Scientist: The target is a bacterial co-chaperone DjlA N-terminal domain-containing protein, with this sequence: MDNQNTTNEFKIRILILLAIADKDFHKDEDKMIKSLLKKRNVDMQNYETIKNEIFNSEDNFDNLCRDSLKKINNEDDQQDLLKILFLLSMADLILHEDELRFIELCAVEWGIYGNNLKEMINN

The starting minibinder is: MRRTVEELIREAQRAGDPFSGMIYFVLAPPRAESEEEFDRWVREGREWFRENGSERDRDDFEIVVEVLRAKLLERLRRR

Computed backbone of the complex, before any changes:
Amino acid sequence: MDNQNTTNEFKIRILILLAIADKDFHKDEDKMIKSLLKKRNVDMQNYETIKNEIFNSEDNFDNLCRDSLKKINNEDDQQDLLKILFLLSMADLILHEDELRFIELCAVEWGIYGNNLKEMINN
Amino acid sequence: MRRTVEELIREAQRAGDPFSGMIYFVLAPPRAESEEEFDRWVREGREWFRENGSERDRDDFEIVVEVLRAKLLERLRRR
């Protein structure tokens, strides 16, 4: 077994965490997550299990996010995932404050676009 | 606070980074108020990604366009 499968499972976790940041998980976001990850050859076998684990977790949301983000340490994966996070935030046609906060957390954790993203949130 | 589409495009151009450009450019289309406005955005986005994006960026853009077009059409028809 390899680190790519483990990394891919944390990609799934991070995208689901964004989708529930505003407390609603819509079928359009579910479909979009699946489409984007399948295009990247991510094995979706555990997708529903991971989704249920997150929905049932008693852990603090910020802790779940930080723990998952630390598992993505490849710079190309971090940049690609940040792009996917932005694409998903558009799925409801309104960029919600909680989604922007989550994206800022990702960008700051990975050191990517922190200043530009911070300006977008505050403006 | 919302920025205008033109402001977002100028910021992406000023940044000079394809990733930032992709993010700013893609944020504009959800605010389209007509199919014509949306179709114009799609054409501009395709041209931009042809010149500045990877194959993956172009594929992702088409996935986003498909979802957003369906949502836009549903919203417009409810009115």

Colleague: All structures and changes in binding discussed here are predictions, not measurements.

Scientist: The first trial swaps V26W in the binder's helix 2 and D57E in helix 4. What happens?

Colleague: Predicted affinity decreases. V26 rests against target L87 and M90, and D57 forms a salt bridge with target K83. The variant has no reliable placement, so crowding by tryptophan or a misplaced longer acid are only possibilities.

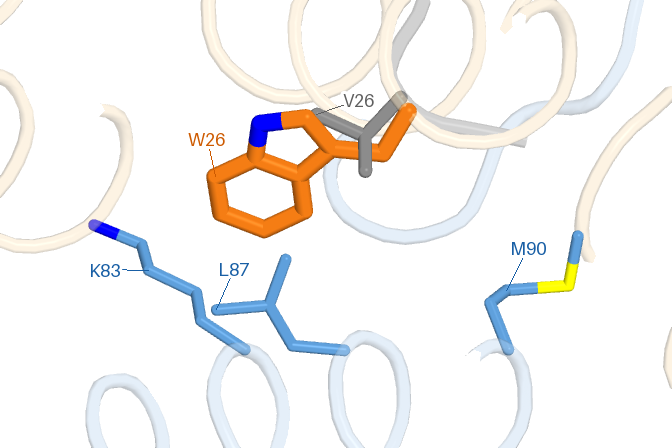
V26W near target K83, L87 and M90, with the old side chain gray, the new one orange and target residues blue. Dashes in these pictures mark polar contacts in a single prediction; some don't hold up in repeat predictions, and the text doesn't count them.

Scientist: What about L27R and P30R, both in helix 2?

Colleague: The calculation favors them, and they enter the baseline. L27 touches target M90 and L95, and P30 touches L93. The arginines keep the M90 and L93 contacts and add hydrogen bonds to the target backbone: R27 at M120, I121 and N123, and R30 at M90, D92 and L93. Long donors plausibly suit these exposed carbonyls, though neither swap is isolated.

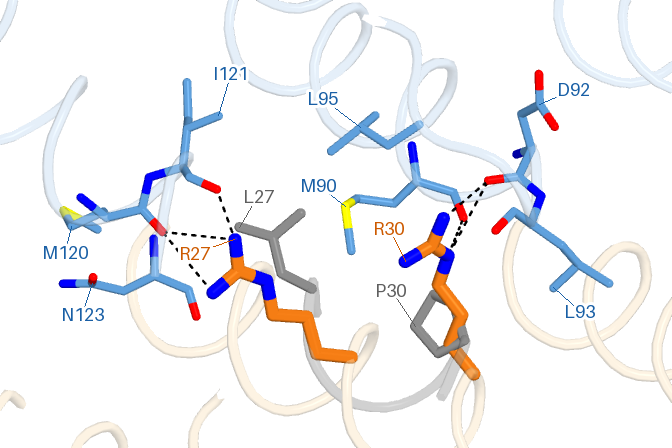
L27R and P30R with target M90, D92, L93, L95, M120, I121 and N123.

Scientist: And K71Y in helix 4?

Colleague: It is disfavored by the calculation. K71 pairs with target D28 and lies along A91, D92 and L93. Tyrosine touches only D28 and A91 and forms no salt bridge, suggesting that this acidic patch prefers a positive charge.

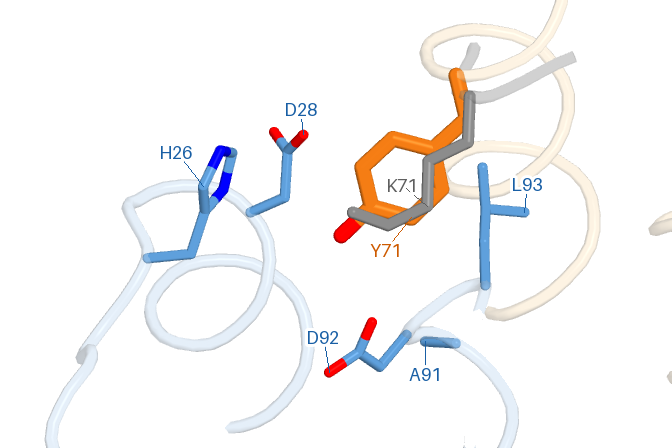
K71Y with target H26, D28, A91, D92 and L93.

Scientist: Suppose we combine R3Y, in the binder's opening loop, with R27L.

Colleague: Predicted affinity is essentially unchanged, so the baseline stands. Either residue at position 3 only grazes the target. L27 keeps the contact with target M90 but gives up arginine's backbone hydrogen bonds. Those bonds may be dispensable here, unless tyrosine offsets their loss.

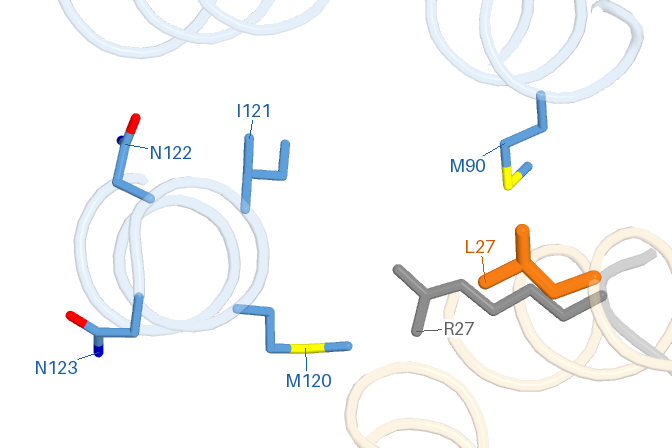
R27L with target M90 and M120 through N123.

Scientist: How do R56A and D57T fare in helix 4?

Colleague: Predicted affinity decreases sharply. In the baseline, R56 pairs with target D80, despite lying near the positive R40, and D57 pairs with target K83. Removing both charges may release this end of the helix, but the variant's position is too uncertain to tell.

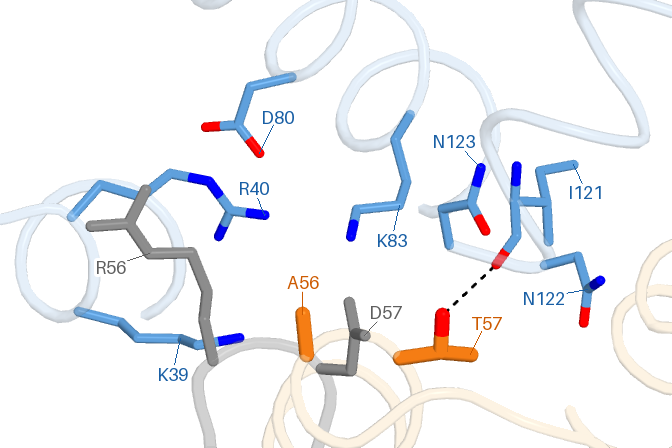
R56A and D57T, with the target residues drawn including K39, R40, D80 and K83.

Scientist: What does D57M do alone?

Colleague: The calculation disfavors it. The salt bridge with target K83 disappears, methionine finds no lasting partner, and the binder shifts. I infer that aspartate's charge helps hold it in position.

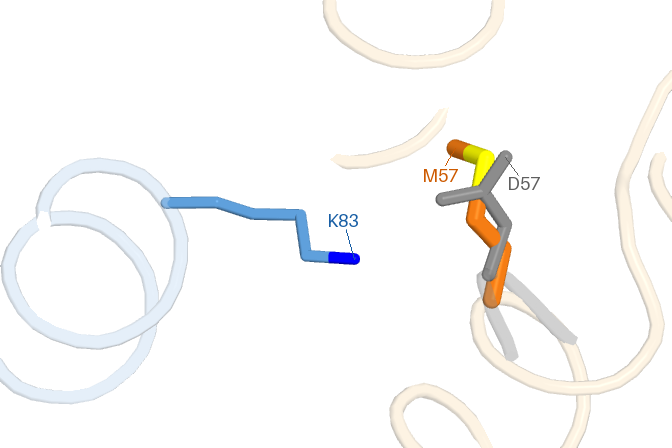
D57M with target K83.

Scientist: Next, R56Q with K71R, toward opposite ends of helix 4?

Colleague: Predicted affinity increases, and both join the baseline. Q56 gives up the salt bridge to target D80, but hydrogen-bonds to R40 where arginine faced a like charge. R71 retains the bridge to target D28, adds another to D92 and hydrogen-bonds to the A91 backbone. Less repulsion and broader charge pairing could each contribute.

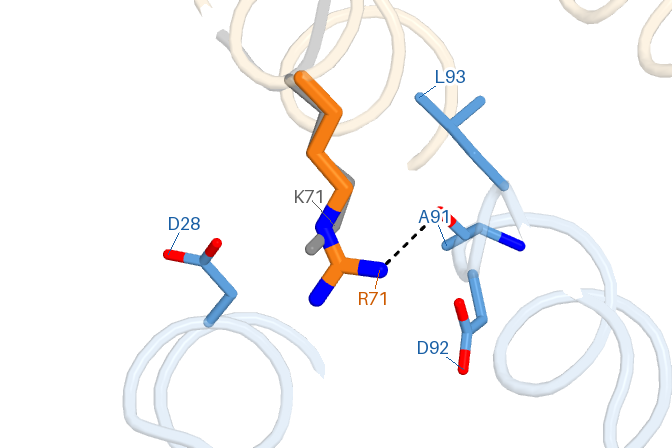
K71R with target D28, A91, D92 and L93.

Scientist: And G21A, within helix 2?

Colleague: This is favored by the calculation and carried forward. Neither residue makes a persistent target contact, so contacts don't explain it. Alanine generally stabilizes helices better than glycine, which may help preorganize the binder.

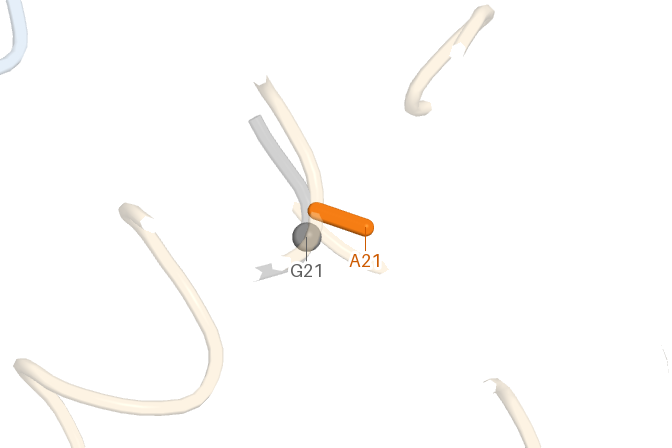
G21A, with no target residue close enough to be drawn.

Scientist: What comes of Y24N in helix 2 with D60W in helix 4?

Colleague: A large decrease in predicted affinity. Y24 leans on target E119, while D60 bridges target R40 and K83 and nestles against L36 and L87. The variant yields no dependable arrangement. A bulky, neutral ring seems ill suited to that positive site, though Y24N may contribute.

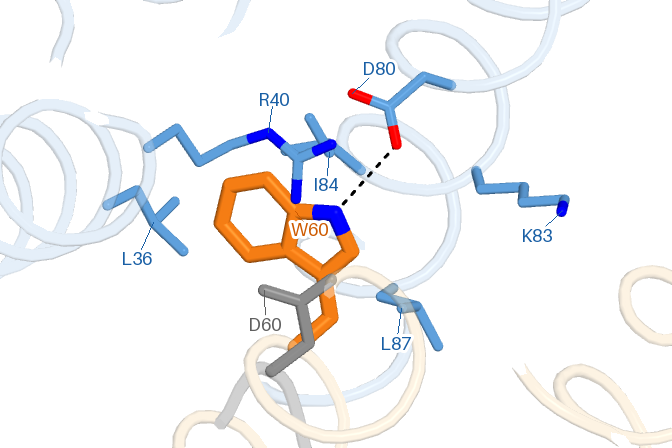
D60W with target L36, R40, D80, K83, I84 and L87.

Scientist: How about R30M with D60M?

Colleague: The calculation strongly disfavors them. Methionine can reproduce neither R30's hydrogen bonds to the target backbone nor D60's salt bridges. Again the binder cannot be placed with confidence, and either loss could be responsible.

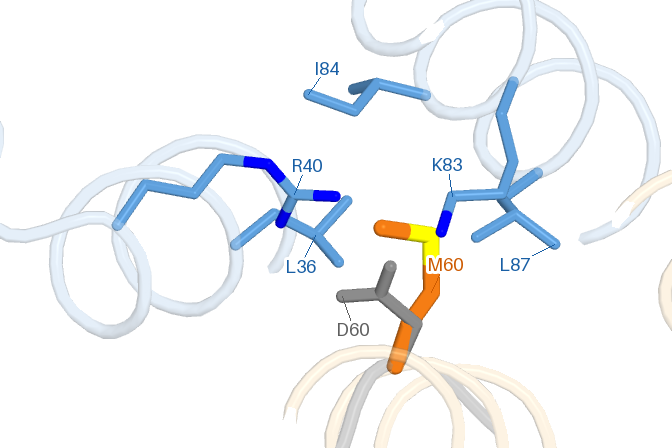
D60M, with the variant laid onto the earlier design's pose, near target L36, R40, K83, I84 and L87.

Scientist: Take R3Q, D60E and, also in helix 4, I63V.

Colleague: Predicted affinity decreases substantially. Position 3 loses the salt bridge it now makes with target E119. E60 still pairs with target R40 and K83 but leaves L87, and the smaller V63 trades target M32 for K39 as the binder moves. Keeping the charge at 60 is not enough in this combination.

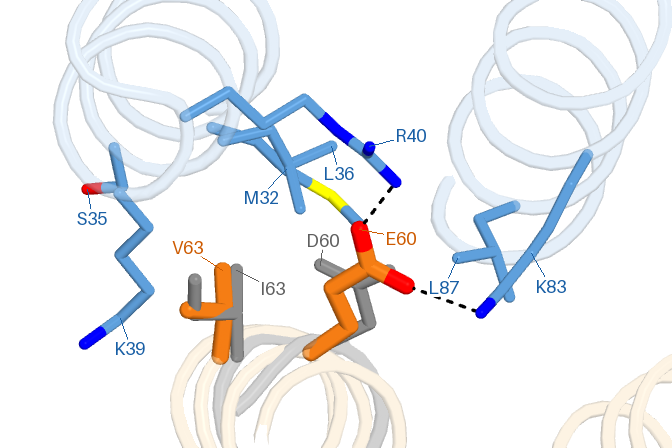
D60E and I63V with target M32, S35, L36, K39, R40, K83 and L87.

Scientist: What about R3Y and R27Q, plus E55K in helix 4?

Colleague: Predicted affinity increases greatly, making this the baseline. Y3 exchanges the bridge to target E119 for packing and a backbone hydrogen bond with N122. Q27 packs against target F86 instead of M90 and keeps hydrogen bonds to the M120 and N122 backbone. Binder M1 and R30 also gain bonds to N122, while position 55 has no stable contact before or after. The gain may come from gripping the target's tail, but no single swap can take credit.

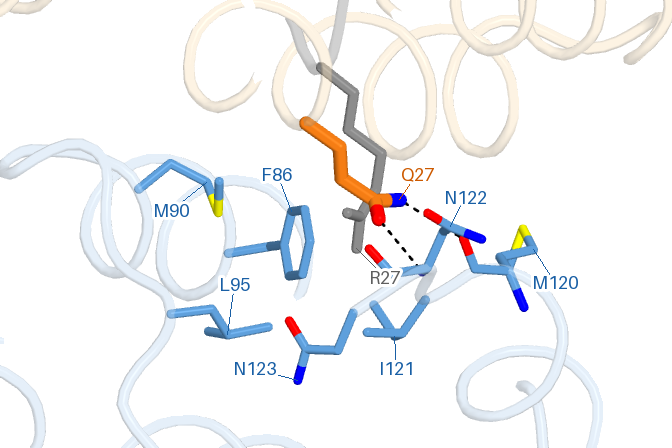
R27Q with target F86, M90, L95 and M120 through N123.

Scientist: Then Y3L with Y24L?

Colleague: They are heavily disfavored by the calculation. L3 touches target N123 in place of N122, and binder M1 loses its N122 bond too. Y24 now rests on target M120, a contact leucine fails to keep. The larger tyrosines may be better at holding the tail.

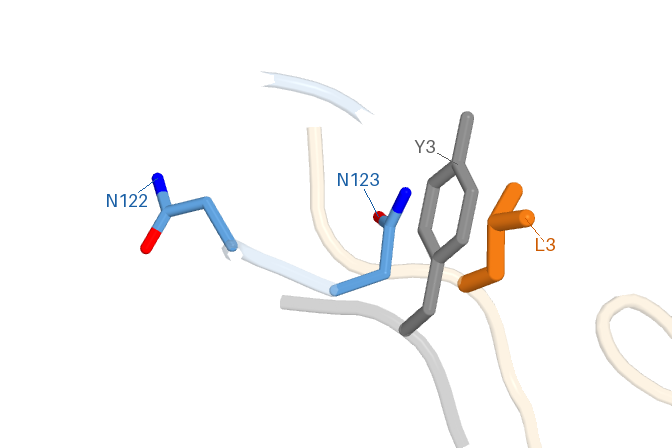
Y3L with target N122 and N123.

Scientist: What follows from V26G with R75M in helix 4?

Colleague: Predicted affinity decreases markedly. V26 sits against target F86, L87 and M90, whereas glycine only brushes F86 and M90. R75 has just a faint contact with target L93, which methionine loses. Emptying a hydrophobic site and loosening helix 2 seems the likelier cause, though it isn't isolated.

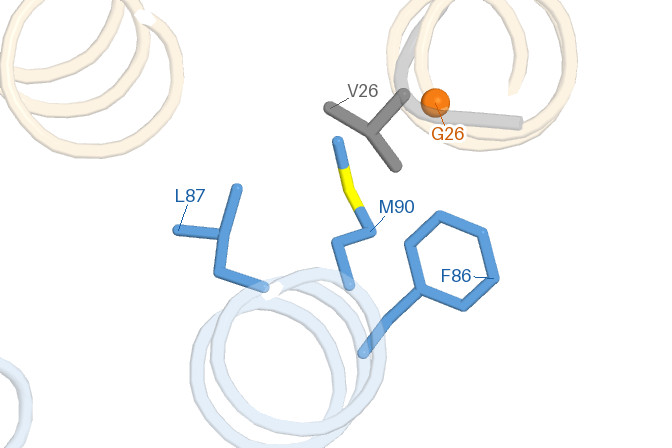
V26G with target F86, L87 and M90.

Scientist: And Q56Y with R71I?

Colleague: The calculation disfavors this pair by a wide margin. Q56 now simply packs against target R40, and tyrosine adds hydrogen bonds to K39, R40 and D80. However, I71 only touches target D28, losing arginine's salt bridge there, its hydrogen bond to H26 and its packing on D92 and L93. That fits the K71Y result, and added contacts elsewhere apparently don't compensate.

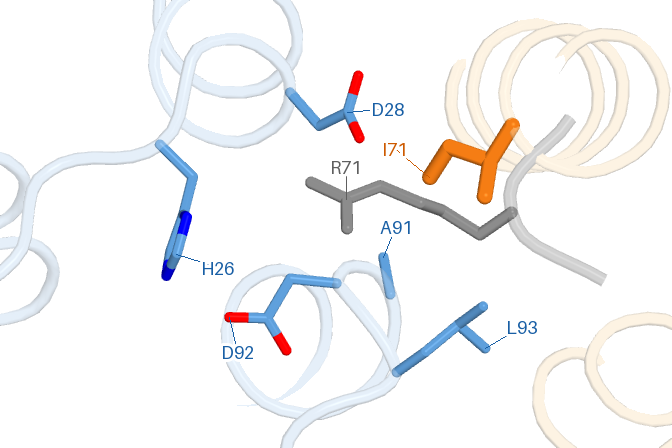
R71I with target H26, D28, A91, D92 and L93.

Scientist: How does Y3F do alongside I23K in helix 2?

Colleague: There is a steep decrease in predicted affinity. F3 merely skims target N123, without Y3's hold on N122. I23 contacts target F86 and M120, but lysine keeps only M120, and the binder shifts. A charge probably suits this greasy surface poorly. We can't conclude that tyrosine's hydroxyl is essential, since its N122 contacts also vanish in variants that retain Y3.

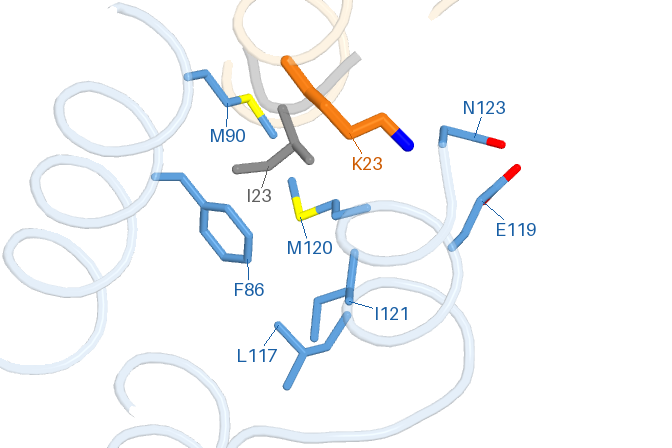
I23K with nearby target residues, including F86, M90, L117 and M120.

Scientist: Consider R31Q in helix 2, with D59M and R75E in helix 4.

Colleague: Predicted affinity decreases considerably. R31 hydrogen-bonds to target N122, including its backbone, whereas glutamine makes no sustained contact. Position 59 still touches target K39, and 75 still grazes L93. The binder moves, and its M1 and Y3 release N122. Lost reach at 31 could explain this, but all three swaps also alter charge.

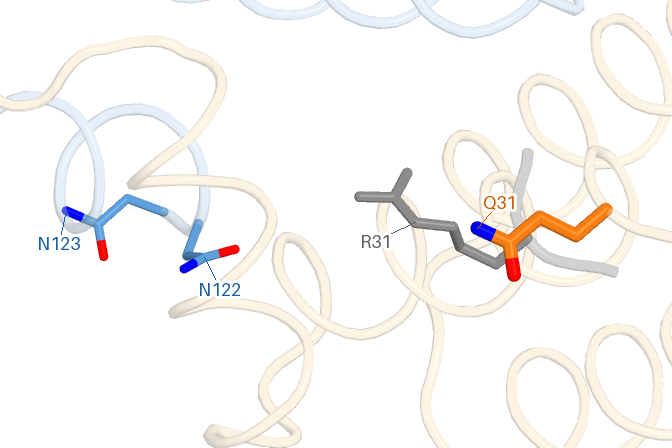
R31Q with target N122 and N123.

Scientist: What about S20A and Q27N, both in helix 2?

Colleague: These are strongly disfavored by the calculation. A20 loses serine's light contact with target M120. N27 touches target M90 instead of F86 and lacks glutamine's bonds to the M120 and N122 backbone, and the binder shifts. Asparagine may be too short, although leucine was tolerated without such bonds in an earlier baseline, so context or S20A may matter.

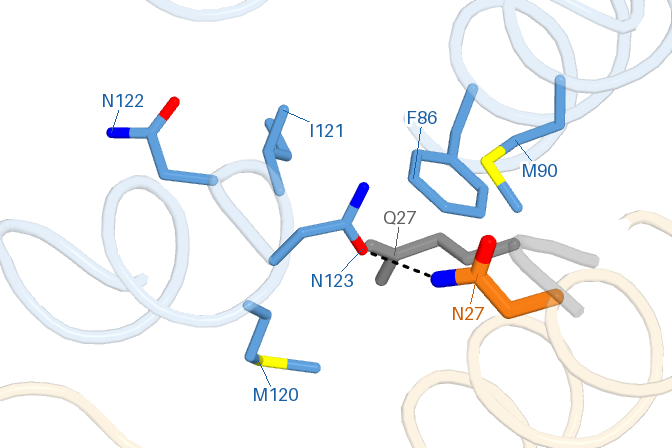
Q27N with target F86, M90 and M120 through N123.

Scientist: Which design comes out best overall?

Colleague: The baseline reached with R3Y, R27Q and E55K. Relative to the start it carries R3Y, G21A, L27Q, P30R, E55K, R56Q and K71R, with a confidently modelled interface and much higher predicted affinity. Its sequence is: MRYTVEELIREAQRAGDPFSAMIYFVQAPRRAESEEEFDRWVREGREWFRENGSKQDRDDFEIVVEVLRARLLERLRRR

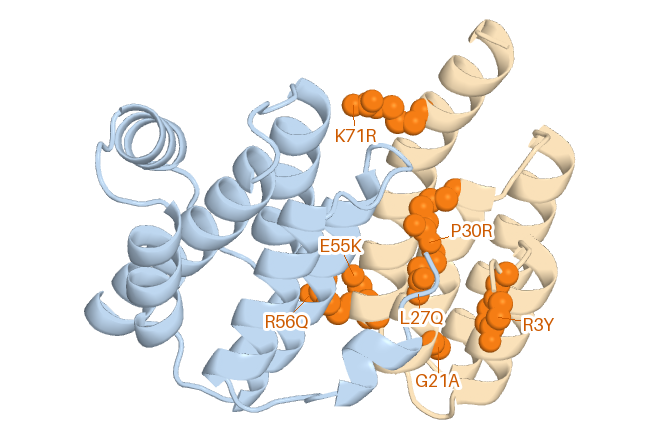
The final complex, with the target pale blue, the binder pale orange and side chains that differ from the start as orange spheres.

Scientist: So what does this target want from a binder?

Colleague: The predictions favor a hydrophobic center with well-matched polar edges. Binder F19, M22, I23 and V26 cover the target helix around K83, F86, L87 and M90, while binder I63, V64, V67 and L68 extend the packing toward target L36, M32 and L93. Those untested apart from their neighbors, or never swapped, are supported mainly by their contacts.

At the edges, the calculation favors aspartates at binder 57 and 60 facing target K83 and R40, neutral glutamine at 56, and arginine at 71 facing target D28. For the target's tail, it favors tyrosines at 3 and 24 and long hydrogen-bond donors, Q27, R30 and R31. Alanine is preferred over glycine at 21.

The changes to avoid, by these predictions, are removing the charge at 57, 60 or 71, putting glycine or tryptophan at 26, introducing lysine at 23, and shortening the side chains that reach the tail. Most of these appear only in combined swaps, so the clearest individual warnings are D57M and K71Y.